# Fitting a nanobody to an acidic, partly hydrophobic site on a YbjN domain

How does a binder cover hydrophobic side chains when they lie among carboxylates? The former favor close, dry packing, while the latter are costly to bury without a polar partner. This site, on a YbjN domain-containing protein from a Thorarchaeota archaeon, presents both across its helices, loops and strands.

Target sequence: MESEQIRTWLELMRLPYEYDEETRTYVTTYDIEGRSVRVLISPNKPEWIKVRVRLGRIDKIPEENQLSVLREMLVQNFELDDVTFSMDDNGVLYSENDIPRSSNLENFHSEMTAVVLGSLTFVREIGPKYGLDEKDLFE

Starting nanobody: EVQLVESGGGLVQAGGSLRLSCVASGITSNLNFAAWYRQPPGNERDWVATIYRKYTLYADSVKGRFTVSRDNAKNTLYLQMNSLEPEDTATYYCWDHKSKIWGQGTLVTVSS

Every structure and outcome here comes from computation, and no binding has been measured. Numbering runs sequentially along each chain, without an antibody numbering scheme. Each variant is built from and compared with the baseline, the best design so far.

## 1. Binder positions 57 and 97

The binder bearing Leu57 to Met and His97 to Tyr is predicted to underperform the baseline by a wide margin. In the baseline, CDR2 Leu57 rests on the target's Tyr30, Ile32 and Thr113, while CDR3 His97 hydrogen-bonds to the target's Asp82 and Ser110. The variant yields no reliable complex. Tyrosine may be too long to reproduce those bonds, but either substitution could be responsible, and neither is kept.

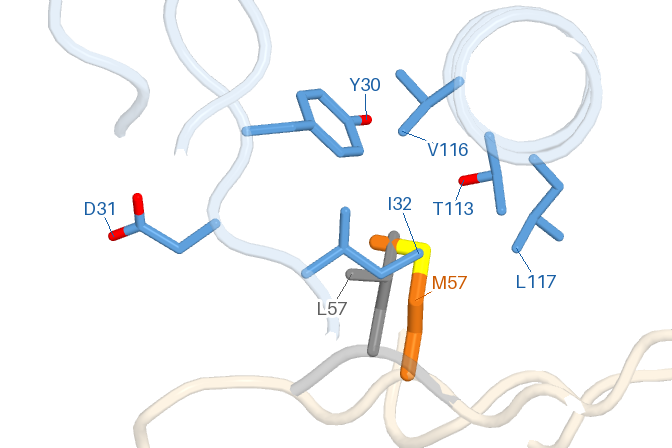
Leu57 to Met near the target's Tyr30, Ile32 and Thr113, with the old side chain gray, the new one orange and target residues blue. Dashes in these pictures mark polar contacts in a single prediction; the description keeps to bonds found in a majority of the models.

## 2. Binder position 53

What Arg53 to Lys does to predicted binding is leave it about as is. Both CDR2 side chains lie against the target's Leu80, and lysine adds a salt bridge to the target's Asp81. A long, positively charged side chain seems to serve in either form. The baseline keeps arginine.

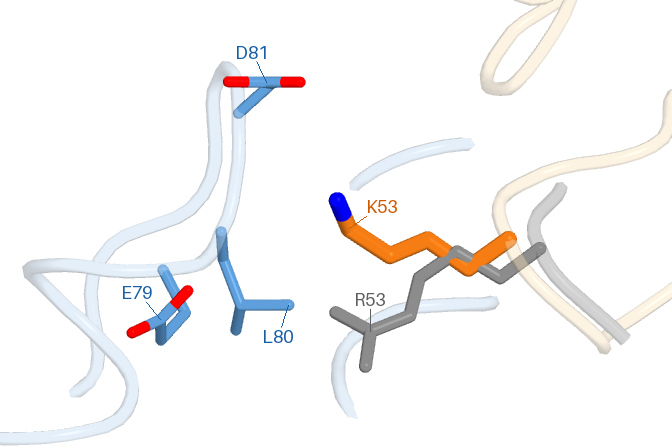
Arg53 to Lys beside the target's Glu79, Leu80 and Asp81.

## 3. Binder positions 55 and 57

Modelled binding after Tyr55 to Asn and Leu57 to Tyr improves. The binder shifts, and Tyr57 takes over the target's Leu120 and Arg124, previously covered by Tyr55. It also meets the target's Glu33 and Leu117 and hydrogen-bonds to Thr121 and its backbone. Asn55 bonds to the target's Glu125, which loses its salt bridge with binder Lys54.

Tyrosine plausibly suits this helix by offering both a broad ring and a polar tip, although the pair shares the credit here. Both substitutions enter the baseline.

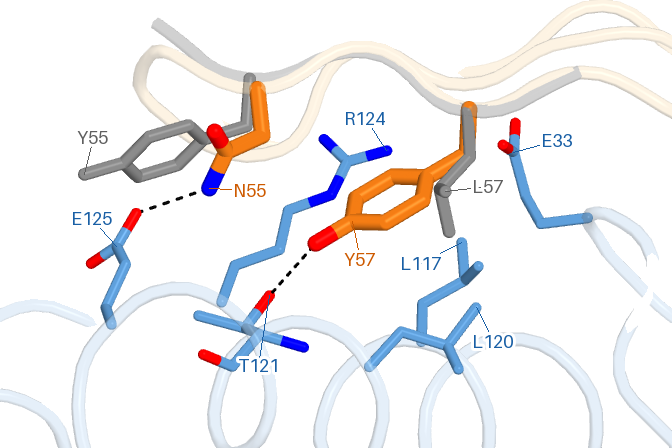
Leu57 to Tyr and Tyr55 to Asn near the target's Leu117, Leu120, Thr121, Arg124 and Glu125, with the old binder laid onto the new pose.

## 4. Binder position 52

The Tyr52 to Phe variant is predicted to bind more weakly than the baseline. In CDR2, Tyr52 touches the target's Leu80, Gly118 and Thr121, whereas phenylalanine retains only Leu80. The shorter but equally rigid side chain seems to fill this space less well. Tyrosine stays.

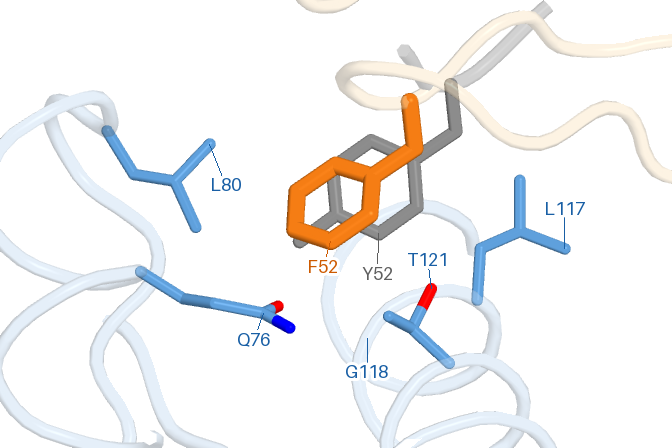
Tyr52 to Phe among the target's Leu80, Gly118 and Thr121.

## 5. Binder position 33

Predicted affinity with Phe33 to Tyr is severely compromised. In CDR1, Phe33 sits against the target's Asp82 and Ala114, and with tyrosine no convincing pose emerges. The ring may already be in tight quarters, leaving no room for a hydroxyl. The substitution is dropped.

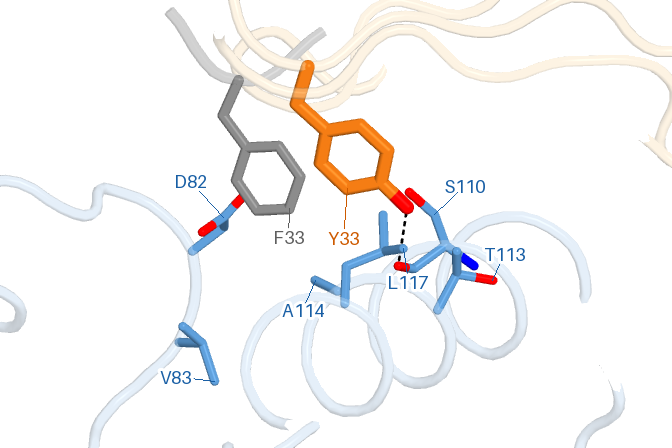
Phe33 to Tyr near the target's Asp82 and Ala114.

## 6. Binder positions 52 and 57

The variant with Tyr52 to Arg and Tyr57 to Ser is set against the baseline, and its computed binding is far inferior. The complex cannot be placed with confidence. Arginine would bring charge to a largely nonpolar spot by the target's Leu80, and serine is too short to replace the ring lying on the target's Leu117 and Leu120. Either could account for the loss, and both tyrosines remain.

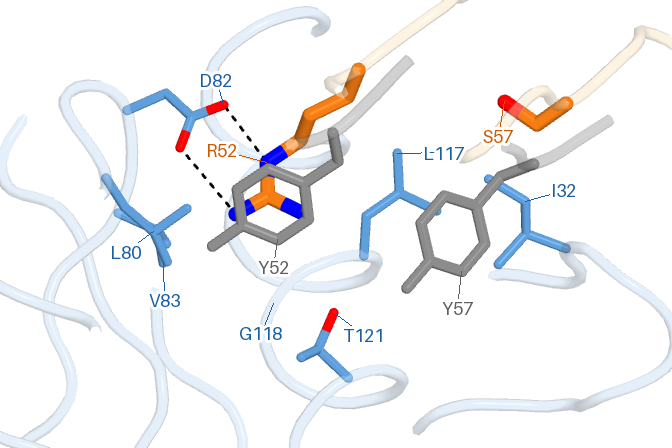
Tyr52 to Arg and Tyr57 to Ser near the target's Leu80, Leu117, Gly118 and Thr121.

## 7. Binder positions 53 and 57

The binder bearing Arg53 to Gly and Tyr57 to Leu is expected to underperform the baseline. Glycine gives up arginine's hydrogen bond to the target's Gln76, salt bridge to Glu79 and packing on Leu80. The pose moves, and Leu57 returns to the target's Tyr30, Ile32 and Thr113, with no bonds to Thr121. These losses cannot be weighed separately here, and neither substitution is adopted.

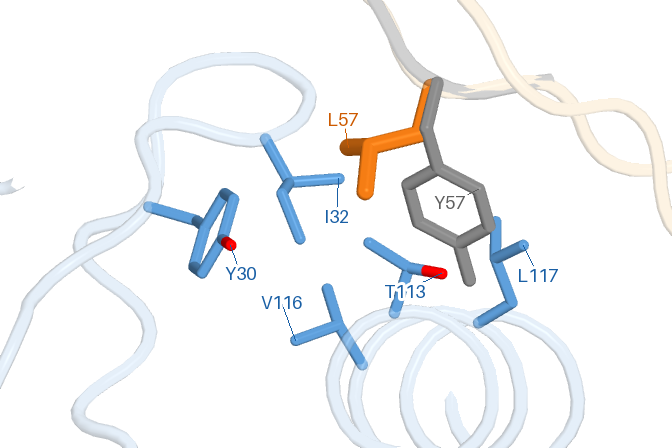
Tyr57 to Leu near the target's Tyr30, Ile32, Thr113 and Leu117, with the old binder laid onto the new pose.

## 8. Binder position 100

What Lys100 to Asn does to predicted binding is weaken it drastically. In CDR3, Lys100 forms a salt bridge with the target's Glu111, and the asparagine variant has no dependable pose. Asparagine lacks both the charge and the reach, which suggests that this ion pair helps anchor the loop. Lysine is retained.

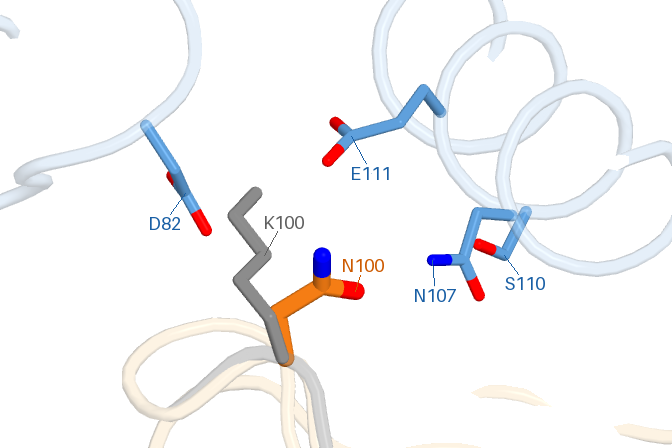
Lys100 to Asn near the target's Asp82, Asn107 and Glu111, with the variant laid onto the earlier pose.

## 9. Binder position 33

Modelled binding after Phe33 to Asn improves greatly. Where the ring pressed on the target's Asp82 and Ala114, asparagine only grazes Ala114. Contacts appear elsewhere: binder Arg53 packs against the target's Glu79, binder Asn55 bonds to the target's Arg124, and binder Trp95 meets the target's Asn107.

Together with the tyrosine result, this suggests that a bulky ring beside the acidic loop keeps the surfaces from settling together. Asn33 joins the baseline.

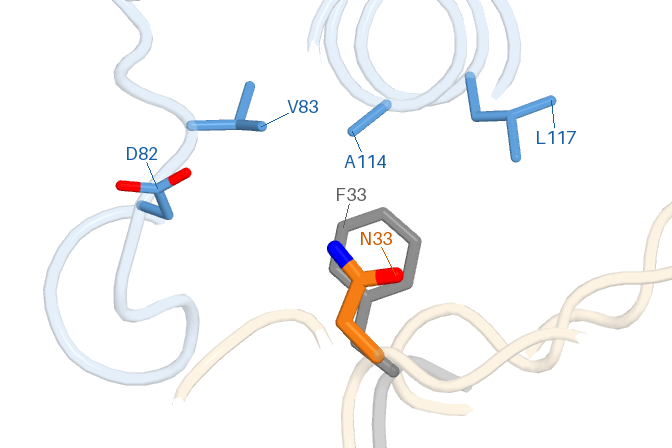
Phe33 to Asn near the target's Asp82 and Ala114.

## 10. Binder position 52

The Tyr52 to Gly variant is expected to show weaker binding than the baseline. Tyrosine now spans the target's Leu80, Leu117, Gly118 and Thr121, while glycine makes no lasting contact. Binder Asn33 gains hydrogen bonds to the target's Asp81 and Glu79 backbone, but these apparently cannot make up for the uncovered hydrophobic surface. The baseline stands.

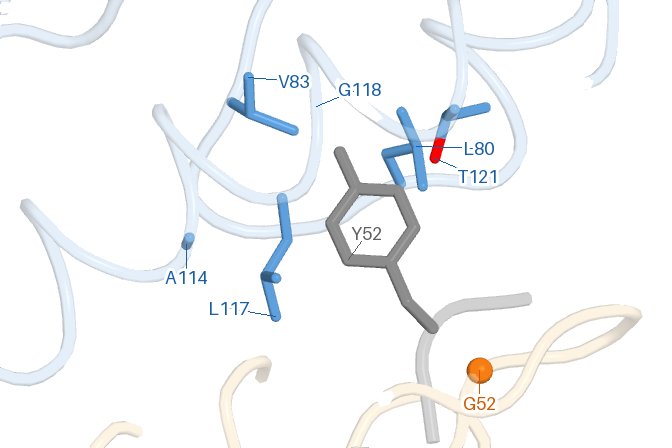
Tyr52 to Gly among the target's Leu80, Leu117, Gly118 and Thr121.

## 11. Binder position 57

Predicted affinity with Tyr57 to Leu is compromised. Again the pose shifts and leucine settles by the target's Tyr30, Ile32 and Thr113. It keeps the target's Leu117 but loses Glu33, Leu120, Arg124 and the bonds to Thr121. Made alone, this substitution shows that Tyr57 contributes in its own right, probably by combining packing with hydrogen bonding. Tyrosine stays.

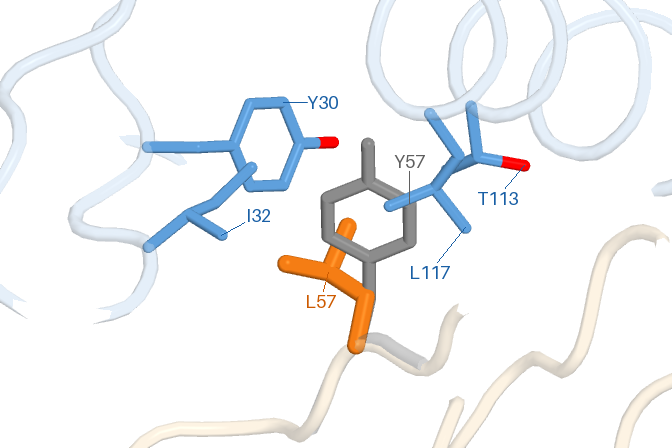
Tyr57 to Leu beside the target's Tyr30, Ile32, Thr113 and Leu117, with the old binder laid onto the new pose.

## 12. Binder positions 52 and 55

Set against the baseline, the variant with Tyr52 to His and Asn55 to Val has inferior computed binding. Histidine, like phenylalanine, reaches only the target's Leu80. Valine cannot make asparagine's side-chain hydrogen bonds to the target's Arg124 and Glu125, and merely brushes the latter. Both changes may cost something, and neither is carried forward.

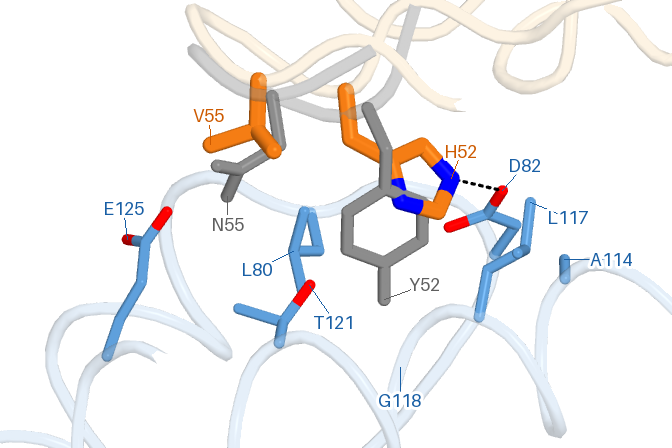
Tyr52 to His and Asn55 to Val near the target's Leu80, Leu117 and Glu125.

## 13. Binder position 57

The binder bearing Tyr57 to Pro is predicted to fall far short of the baseline. No trustworthy complex is obtained. Proline removes the side chain that covers the target's helix from Leu117 to Arg124, and its constrained backbone may also distort CDR2. It is discarded.

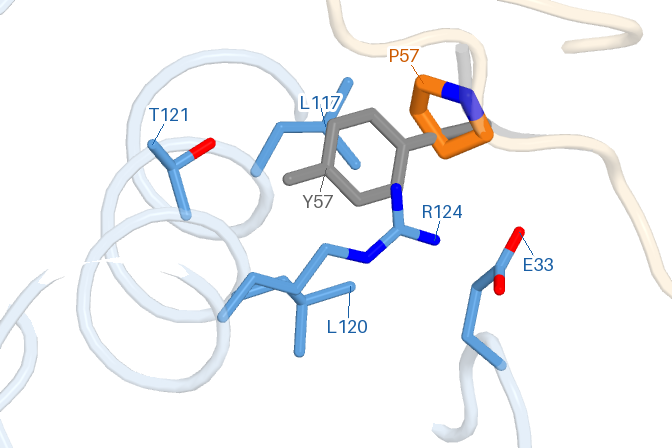
Tyr57 to Pro near the target's Leu117, Leu120, Thr121 and Arg124, with the variant laid onto the earlier pose.

## 14. Binder position 52

What Tyr52 to Met does to predicted binding is strengthen it. Methionine lets go of the target's Gly118 and Thr121 but holds both Leu80 and Leu117, which phenylalanine, glycine and histidine do not. A flexible, nonpolar chain may fit between these leucines better than a ring.

Binder Asn33 gains bonds to the target's Asp81 and Glu79 backbone. These also appear in the glycine and histidine variants, so they cannot alone explain the gain. Met52 enters the baseline.

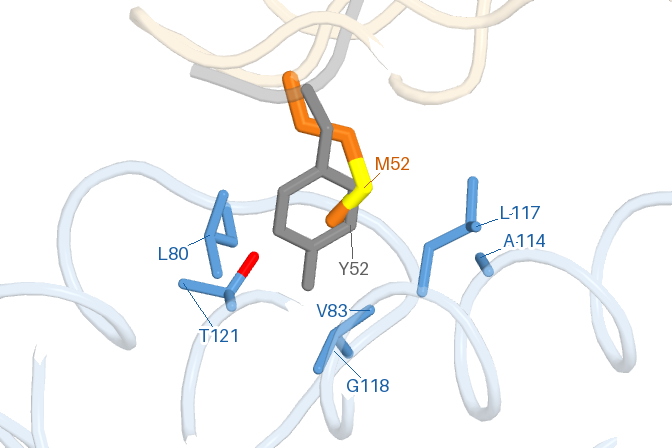
Tyr52 to Met among the target's Leu80, Leu117, Gly118 and Thr121.

## 15. Binder positions 53 and 56

Modelled binding after Arg53 to Lys and Thr56 to Ile remains comparable. Lysine stays against the target's Glu79 but loses Gln76 and Leu80, and the contacts do not explain why this costs so little. Binder residue 56 bonds to the target's Arg124 through its backbone, which isoleucine preserves. The baseline is unchanged.

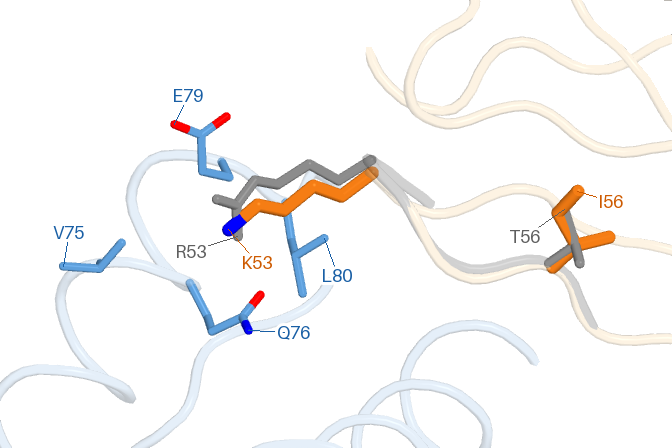
Arg53 to Lys and Thr56 to Ile, in a view showing the target's Gln76, Glu79 and Leu80.

## 16. Binder positions 53 and 57

The variant with Arg53 to Gln and Tyr57 to Glu is predicted to bind far more weakly than the baseline. Its placement on the target is unresolved. Glutamine removes a positive charge near the target's Glu79, and glutamate would put a carboxylate against the target's Leu117 and Leu120. Either may be at fault, and both are rejected.

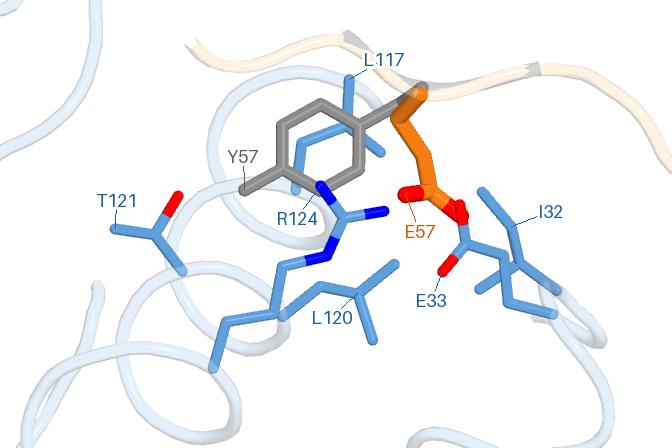
Tyr57 to Glu near the target's Glu33, Leu117, Leu120 and Arg124, with the variant laid onto the earlier pose.

## What this target wants from a binder

The best design is variant 14, carrying Phe33 to Asn, Tyr52 to Met, Tyr55 to Asn and Leu57 to Tyr. Its interface is modelled with confidence, and it is predicted to bind far better than the starting nanobody.

Final sequence: EVQLVESGGGLVQAGGSLRLSCVASGITSNLNNAAWYRQPPGNERDWVATIMRKNTYYADSVKGRFTVSRDNAKNTLYLQMNSLEPEDTATYYCWDHKSKIWGQGTLVTVSS

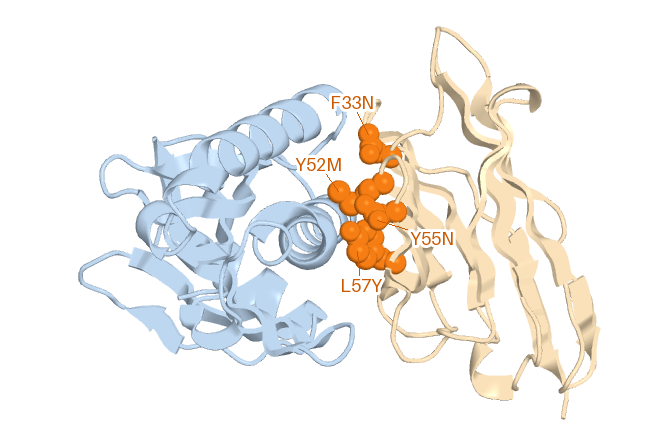
The final complex, with the target pale blue, the binder pale orange and side chains that differ from the start shown as orange spheres.

The predictions favor a hydrophobic center with polar edges. Binder position 57 does best with tyrosine, covering the target's Leu117, Leu120 and Arg124 while bonding to Thr121. Binder position 52 prefers flexible methionine between the target's Leu80 and Leu117. Binder framework residues Tyr37, Trp47 and Trp102 add further packing, though they are untested here.

At the edges, the predictions favor small, polar asparagine at binder position 33, beside the target's Asp81, and lysine at binder position 100, paired with the target's Asp82 and Glu111. Binder position 53 accepts arginine or lysine. Binder Asn55 and His97 supply hydrogen bonds worth preserving, although neither is tested alone.

In the binder, the predictions argue against aromatic bulk at 33, glycine or phenylalanine at 52, leucine or proline at 57, and a short, neutral replacement for Lys100.